# Designing a minibinder for COG1872

The target is COG1872 from a Nitrospirota bacterium, possibly one domain of the protein.

Target sequence: MSHRLSSSPEVDKSVIKQGAKGAHVSVIVSPRASKSEVMGVYDGALKVRITAAPVDGAANEKLIITLARFFGAPKSSISILRGEASRKKTVCIEGISAAKALEVIGG

Starting binder sequence: SLEEAVQDFFNLAVQVYNGNNSPRRKARARRALRAVRRLPAAIRAYMEKYRTKDPEYARRAQEGYRLALRLLAEGGGEEEEQ

This is the structural model for those sequences.
Amino acid sequence: MSHRLSSSPEVDKSVIKQGAKGAHVSVIVSPRASKSEVMGVYDGALKVRITAAPVDGAANEKLIITLARFFGAPKSSISILRGEASRKKTVCIEGISAAKALEVIGG
Amino acid sequence: SLEEAVQDFFNLAVQVYNGNNSPRRKARARRALRAVRRLPAAIRAYMEKYRTKDPEYARRAQEGYRLALRLLAEGGGEEEEQ
């Protein structure tokens, strides 16, 4: 039996974990989109659409730029910790706590 | 800490400048500016810190700061108006 508390815009907290240097964000990339944008939380990950094809580093660079704009953080504070060649990635945003990052994702 | 407060402000200001600008987020940016606006050297140092490392971000930080100043003026916080 599932107990659903609310349909309010509560963000699935598993999308973000606190790391030593900043927030660690679970990301799923959707490439070859018409524009790069953050879509929201999907199945425990932040879904991000990216205009670049999934080959070479172009998609990863677009992802970093897109996340930097969304979080209001410098591009240099964002790195891919895991999944550099995968659609499923873990990204670190230095200088932001997990709590602050959750607030940004939730609106 | 002062560094955290300045960073919090700039994150919010740049979010708003980039179009993530709900009324609540604008209000948060205004409040964050009030917390740090007495520290102009720290604000300037933050923007200068990124000028060569991330010049696009430094530009957005400057524009975000200007936008936050306009929001503060529009919000009627008059005791420290510019």
């Amino acid at each position: 039996m599932s107990h659903r508390l609310s349909s309010s815009p509560e963000v699935d907290k598993s999308v973000i974990k606190q790391g030593a240097k900043g927030a660690h964000v679970s990301v799923i990339v959707s490439p070859r989109a018409s524009k790069s944008e953050v879509m929201g939380v999907y199945d425990g990950a932040l879904k991000v659409r990216i205009t670049a094809a999934p080959v070479d580093g172009a998609a990863n660079e677009k992802l970093i730029i897109t996340l930097a704009r969304f979080f209001g953080a410098p591009k240099s504070s964002i790195s891919i910790l895991r999944g550099e060649a995968s659609r499923k990635k873990t990204v670190c945003i230095e200088g932001i706590s997990a709590a602050k990052a959750l607030e940004v994702i939730g609106g | 800490s002062l560094e955290e407060a300045v960073q919090d402000f700039f994150n919010l200001a740049v979010q708003v400048y980039n179009g993530n600008n709900s009324p609540r987020r604008k209000a948060r940016a205004r409040r964050a500016l009030r917390a740090v606006r007495r520290l102009p050297a720290a604000i300037r140092a933050y923007m200068e810190k990124y000028r060569t490392k991330d010049p696009e971000y430094a530009r957005r930080a400057q524009e975000g700061y200007r936008l936050a100043l306009r929001l503060l003026a529009e919000g009627g916080g008059e005791e420290e108006e510019q």

All structures and binding effects here are computed predictions, not measurements.

## Helix 1 and the target's F71 and G72

Problem 1. What is the verdict on the binder mutations F10Y+Q15Y?

Solution. Highly detrimental to predicted binding. In helix 1, F10 only grazes target G72, while Q15 hydrogen-bonds to the backbone of target F71 and lies against F71 and V104. The variant cannot be placed reliably on the target. Either tyrosine could be responsible, and the starting sequence remains the working design.

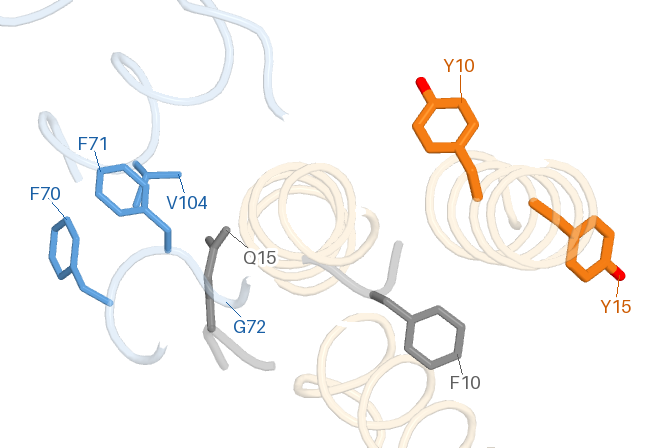
F10Y+Q15Y laid onto the earlier pose, with old side chains gray, new ones orange, and target F70, F71, G72 and V104 blue. Dashes in these pictures mark polar contacts in a single prediction; the description keeps to bonds found in a majority of the models.

Problem 2. In short, what is the expected effect of V14N?

Solution. It is expected to diminish binding greatly. Binder V14 rests on target G72, and with asparagine no dependable pose emerges. A polar amide may cover the glycine less well, at least in this design.

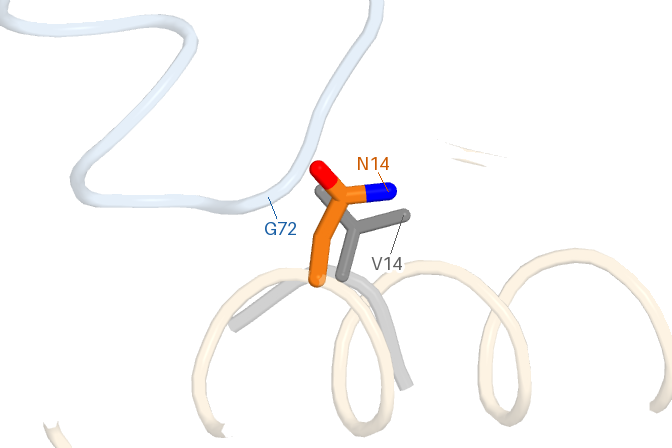
V14N beside target G72.

Problem 3. Does predicted binding go up, down or stay flat after V14I+E56I?

Solution. Far down. Isoleucine enlarges the side chain against target G72, while E56I removes a helix 4 acid that just reaches target R69. The binder's placement becomes uncertain, and the two effects cannot be separated.

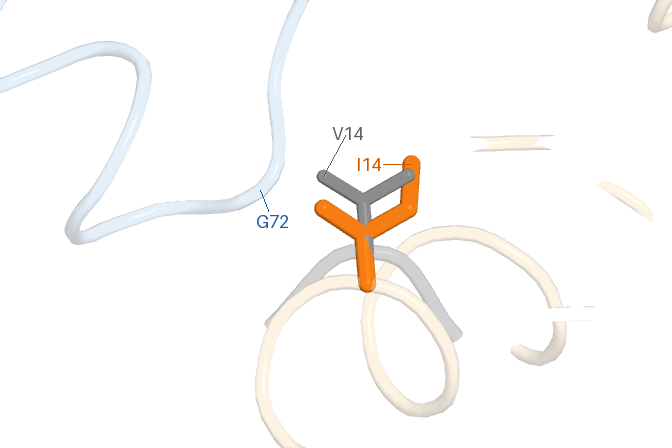
V14I beside target G72.

## The target's C-terminus and G72–P74 loop

Problem 4. Would R25G make a stronger or a weaker candidate?

Solution. Much weaker, the prediction suggests. Binder R25, in helix 2, hydrogen-bonds to the backbone of the target's terminal G107. The variant has no trustworthy pose. Glycine removes that side chain and may also loosen the helix.

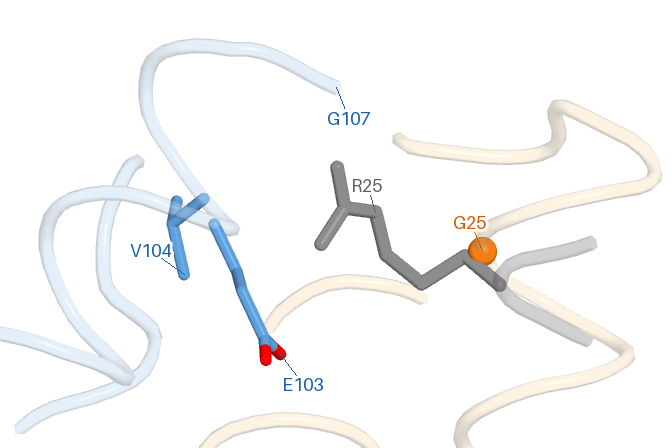
R25G near target E103, V104 and G107.

Problem 5. Should Y50Q go into an affinity-maturation round?

Solution. No; it is predicted to undermine binding severely. Binder Y50, in helix 3, sits against target P74, and glutamine leaves the docking unresolved. Aromatic rings pair well with proline, so the missing ring is a plausible cause.

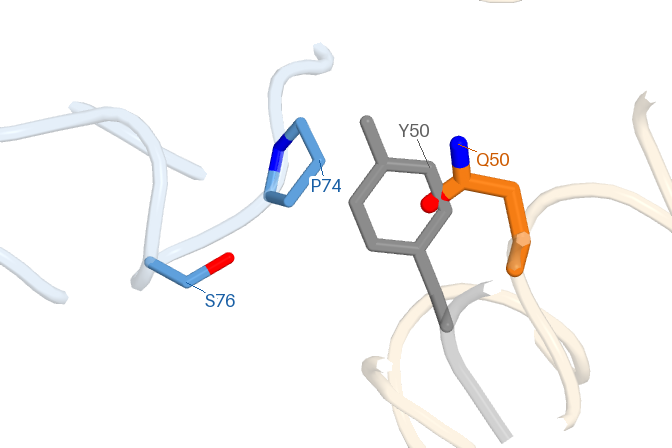
Y50Q near target P74 and S76.

Problem 6. True or false: F10I strengthens predicted binding.

Solution. False; it gets far weaker. No convincing complex results, although binder F10 has only a glancing contact with target G72. That contact does not explain the loss, so perhaps the ring supports the binder's own fold.

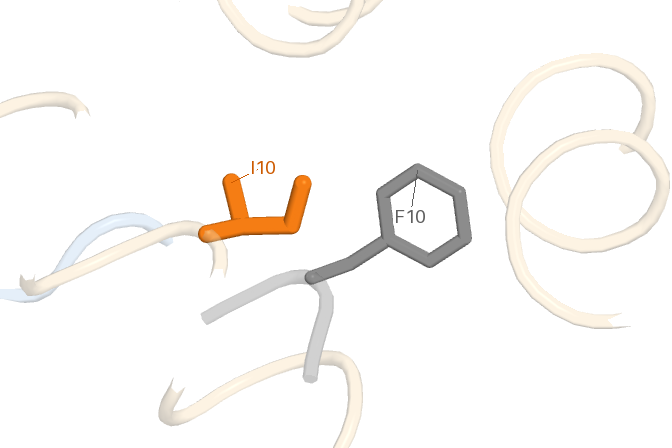
F10I, with no target residue close enough to draw.

Problem 7. What is the verdict on Y57P?

Solution. Strongly detrimental, as modelled. Binder Y57, in helix 4, hydrogen-bonds to the backbone of target G72 and covers A73 and P74. The variant finds no reliable pose. Proline lacks both ring surface of that size and a hydroxyl, and it may distort the helix.

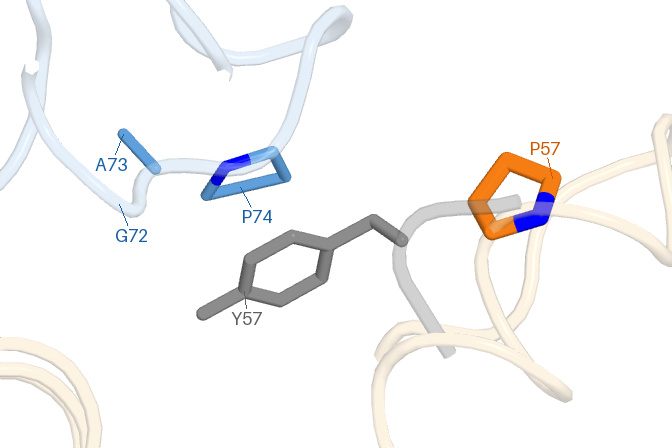
Y57P laid onto the earlier pose, with target G72, A73 and P74.

Problem 8. Briefly, how should R25L affect binding?

Solution. It is expected to diminish binding. Leucine loses arginine's hydrogen bond to target G107 and makes no lasting contact of its own. Binder Q15 also loses its bond to target F71, suggesting that the change reaches helix 1. The working design is still the starting sequence.

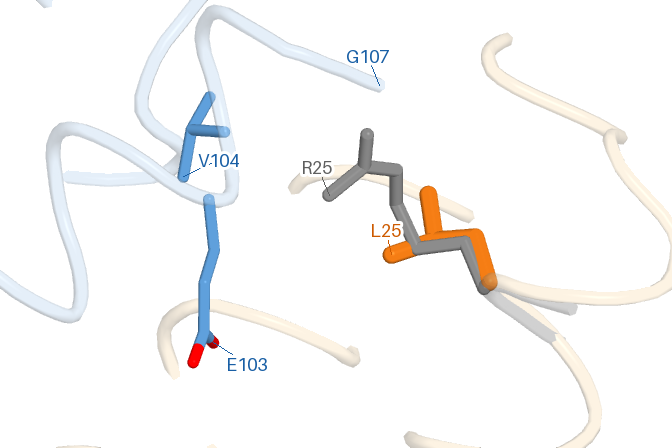
R25L near target E103, V104 and G107.

## Helices 1 and 2

Problem 9. Is predicted binding up, down or flat after N11Y+A29V?

Solution. Up. Binder N11 merely brushes target F71, G72, A73, G95 and I96. Tyrosine settles against target G72, A73, P74 and I96 and hydrogen-bonds to the backbone of E94. Binder R25 also gains a bond to the backbone of target V104.

Position 29, in helix 2, has no steady contact before or after. The tyrosine, filling space that asparagine leaves open, is therefore the likelier contributor, but neither mutation is tested alone. Both enter the working design.

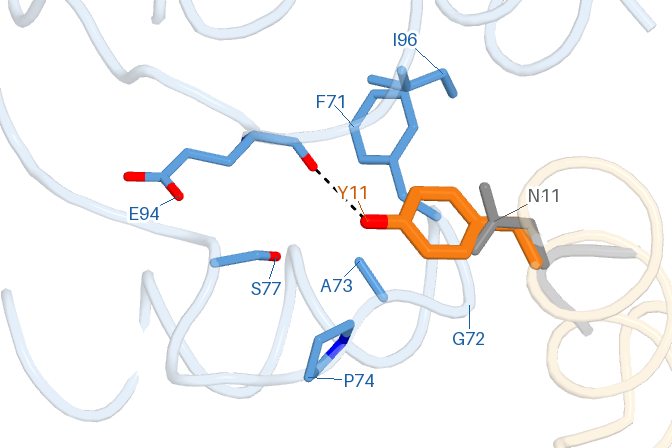
N11Y among target F71, G72, A73, P74, S77, E94 and I96.

Problem 10. Would V14N make this working design a stronger or a weaker candidate?

Solution. Neither; predicted binding is about the same. Asparagine rests on target G72 as valine does, though binder R25 loses its bond to target V104. The contrast with trial 2 suggests that the interface with N11Y+A29V is more forgiving. V14 stays.

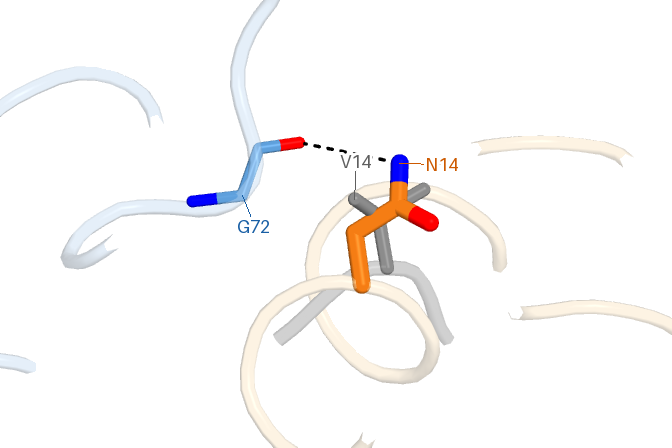
V14N in the updated design, beside target G72.

Problem 11. Does R25L now belong in an affinity-maturation round?

Solution. It is optional, as computed binding is essentially unaffected. Leucine gives up the hydrogen bond to target V104 without replacing it, and binder D8 loses contact with target K100. Unlike in trial 8, the other contacts seem sufficient. R25 is retained.

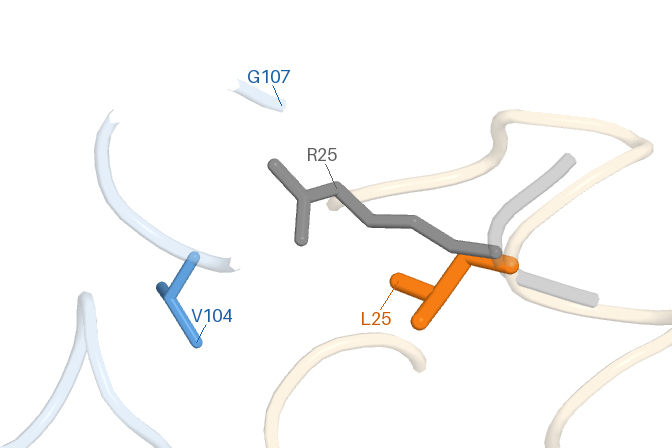
R25L near target V104 and G107.

Problem 12. True or false: F10Y alone strengthens predicted binding.

Solution. False; it drops sharply. Binder F10 still hardly meets target G72, yet one added hydroxyl leaves the pose undetermined. The contacts offer no explanation. Together with F10I, this hints at an internal site that needs phenylalanine's shape and nonpolar character.

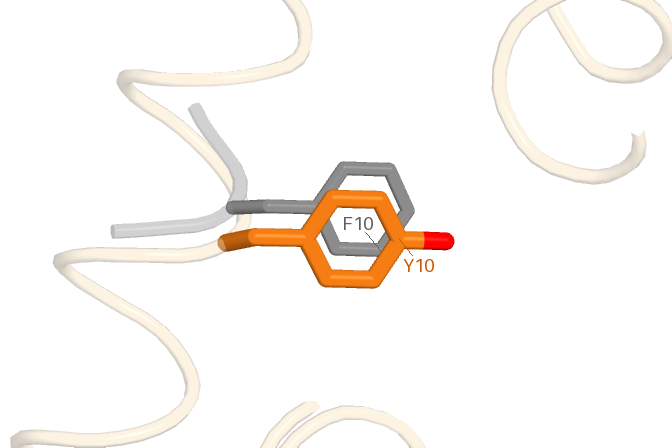
F10Y, with no target residue near enough to show.

## Helix 4, its preceding loop and helix 1

Problem 13. What is the verdict on R60F?

Solution. Beneficial, by prediction. Binder R60, in helix 4, holds a positive charge close to target R69. Phenylalanine lies against that arginine instead, and binder E56 gains a salt bridge to it. Relief of repulsion probably helps, and an aromatic face suits a guanidinium group. R60F joins the working design.

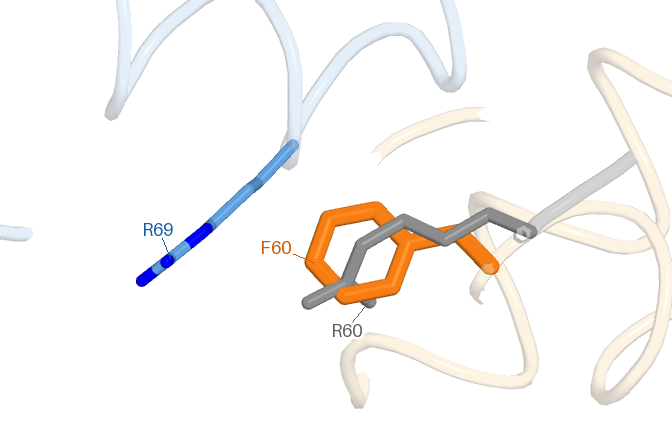
R60F beside target R69.

Problem 14. What is expected of Q15L+Y57K?

Solution. It is expected to diminish binding drastically. Binder Q15 and Y57 hydrogen-bond to the backbones of target F71 and G72, respectively, and both supply packing. With leucine and lysine, no credible pose remains. Leucine cannot make such a bond and lysine has no ring, but their shares of the loss are unknown.

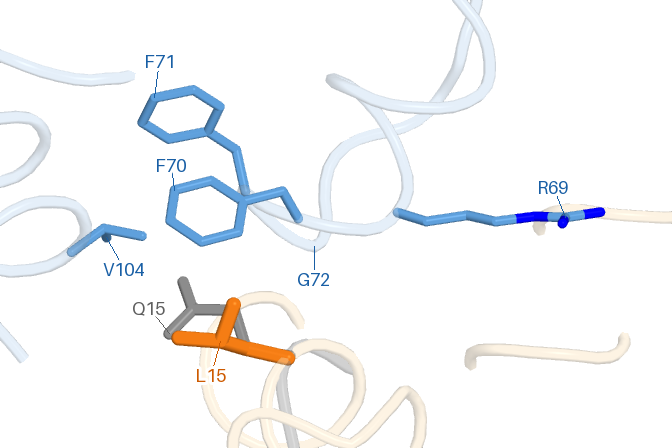
Q15L laid onto the earlier pose, with target R69, F70, F71, G72 and V104.

Problem 15. After D54A, is modelled binding up, down or flat?

Solution. Steeply down. Binder D54, in the loop before helix 4, hydrogen-bonds to the backbone of target K75. Alanine makes no steady contact, and binder Y11 loses its bond to target E94. The carboxylate may help hold this part of the interface in register.

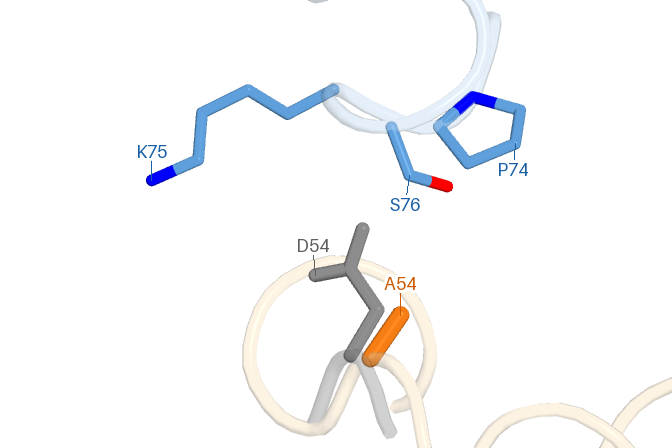
D54A near target P74, K75 and S76.

Problem 16. Would Q7R give a stronger or a weaker candidate?

Solution. Stronger, according to the prediction. In helix 1, arginine keeps glutamine's hydrogen bond to the backbone of target G95 and also lies against that residue. Binder Y11 gains a hydrogen bond to target S77 and contact with G95, and binder D54 gains a salt bridge to target K75, while binder R25 loses contact with target G107. The longer side chain may seat the interface more snugly. Q7R is carried forward.

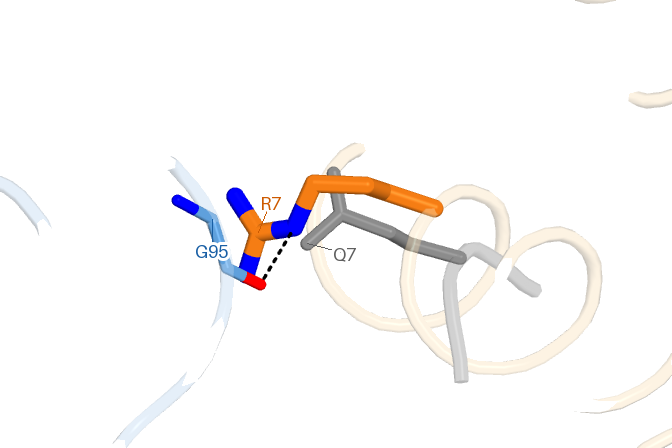
Q7R beside target G95.

## The whole interface

The best design carries Q7R+N11Y+A29V+R60F and is predicted to bind far better than the start, with a confidently modelled interface.

Final binder sequence: SLEEAVRDFFYLAVQVYNGNNSPRRKARVRRALRAVRRLPAAIRAYMEKYRTKDPEYARFAQEGYRLALRLLAEGGGEEEEQ

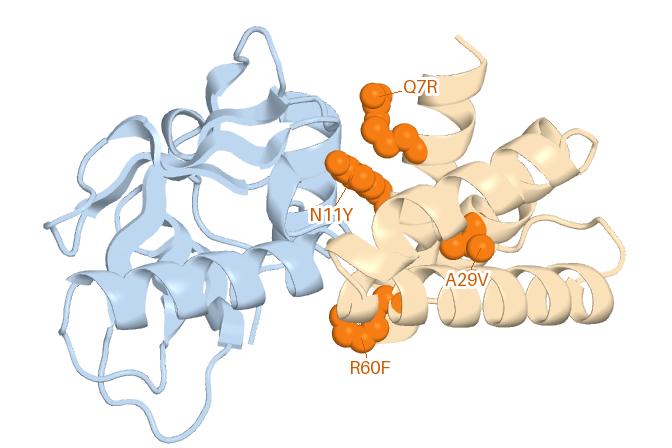
The final complex, with the target pale blue, the binder pale orange and the mutated side chains as orange spheres.

The predictions favor aromatic cover for the target's G72–P74 loop, supplied by binder Y11, Y50 and Y57, with V14 against G72. They also favor polar groups that reach exposed target backbone: binder R7 to G95, Y11 to E94, Q15 to F71, N18 to R69, D54 to K75 and Y57 to G72. Of these, N18 is never varied, and Q15 only alongside other mutations.

Around this center, the favored design complements the target's charges. Binder F60 and E56 meet target R69, binder D54 and D8 pair with target K75 and K100, and binder R28 pairs with target E103. Binder positions 14 and 25 appear to tolerate asparagine and leucine, respectively, only once the rest of the interface has improved.

The predictions argue against a positive charge facing target R69, glutamine at binder position 50, proline at 57, glycine at 25 and alanine at 54. They also favor keeping binder F10, despite how little it touches the target.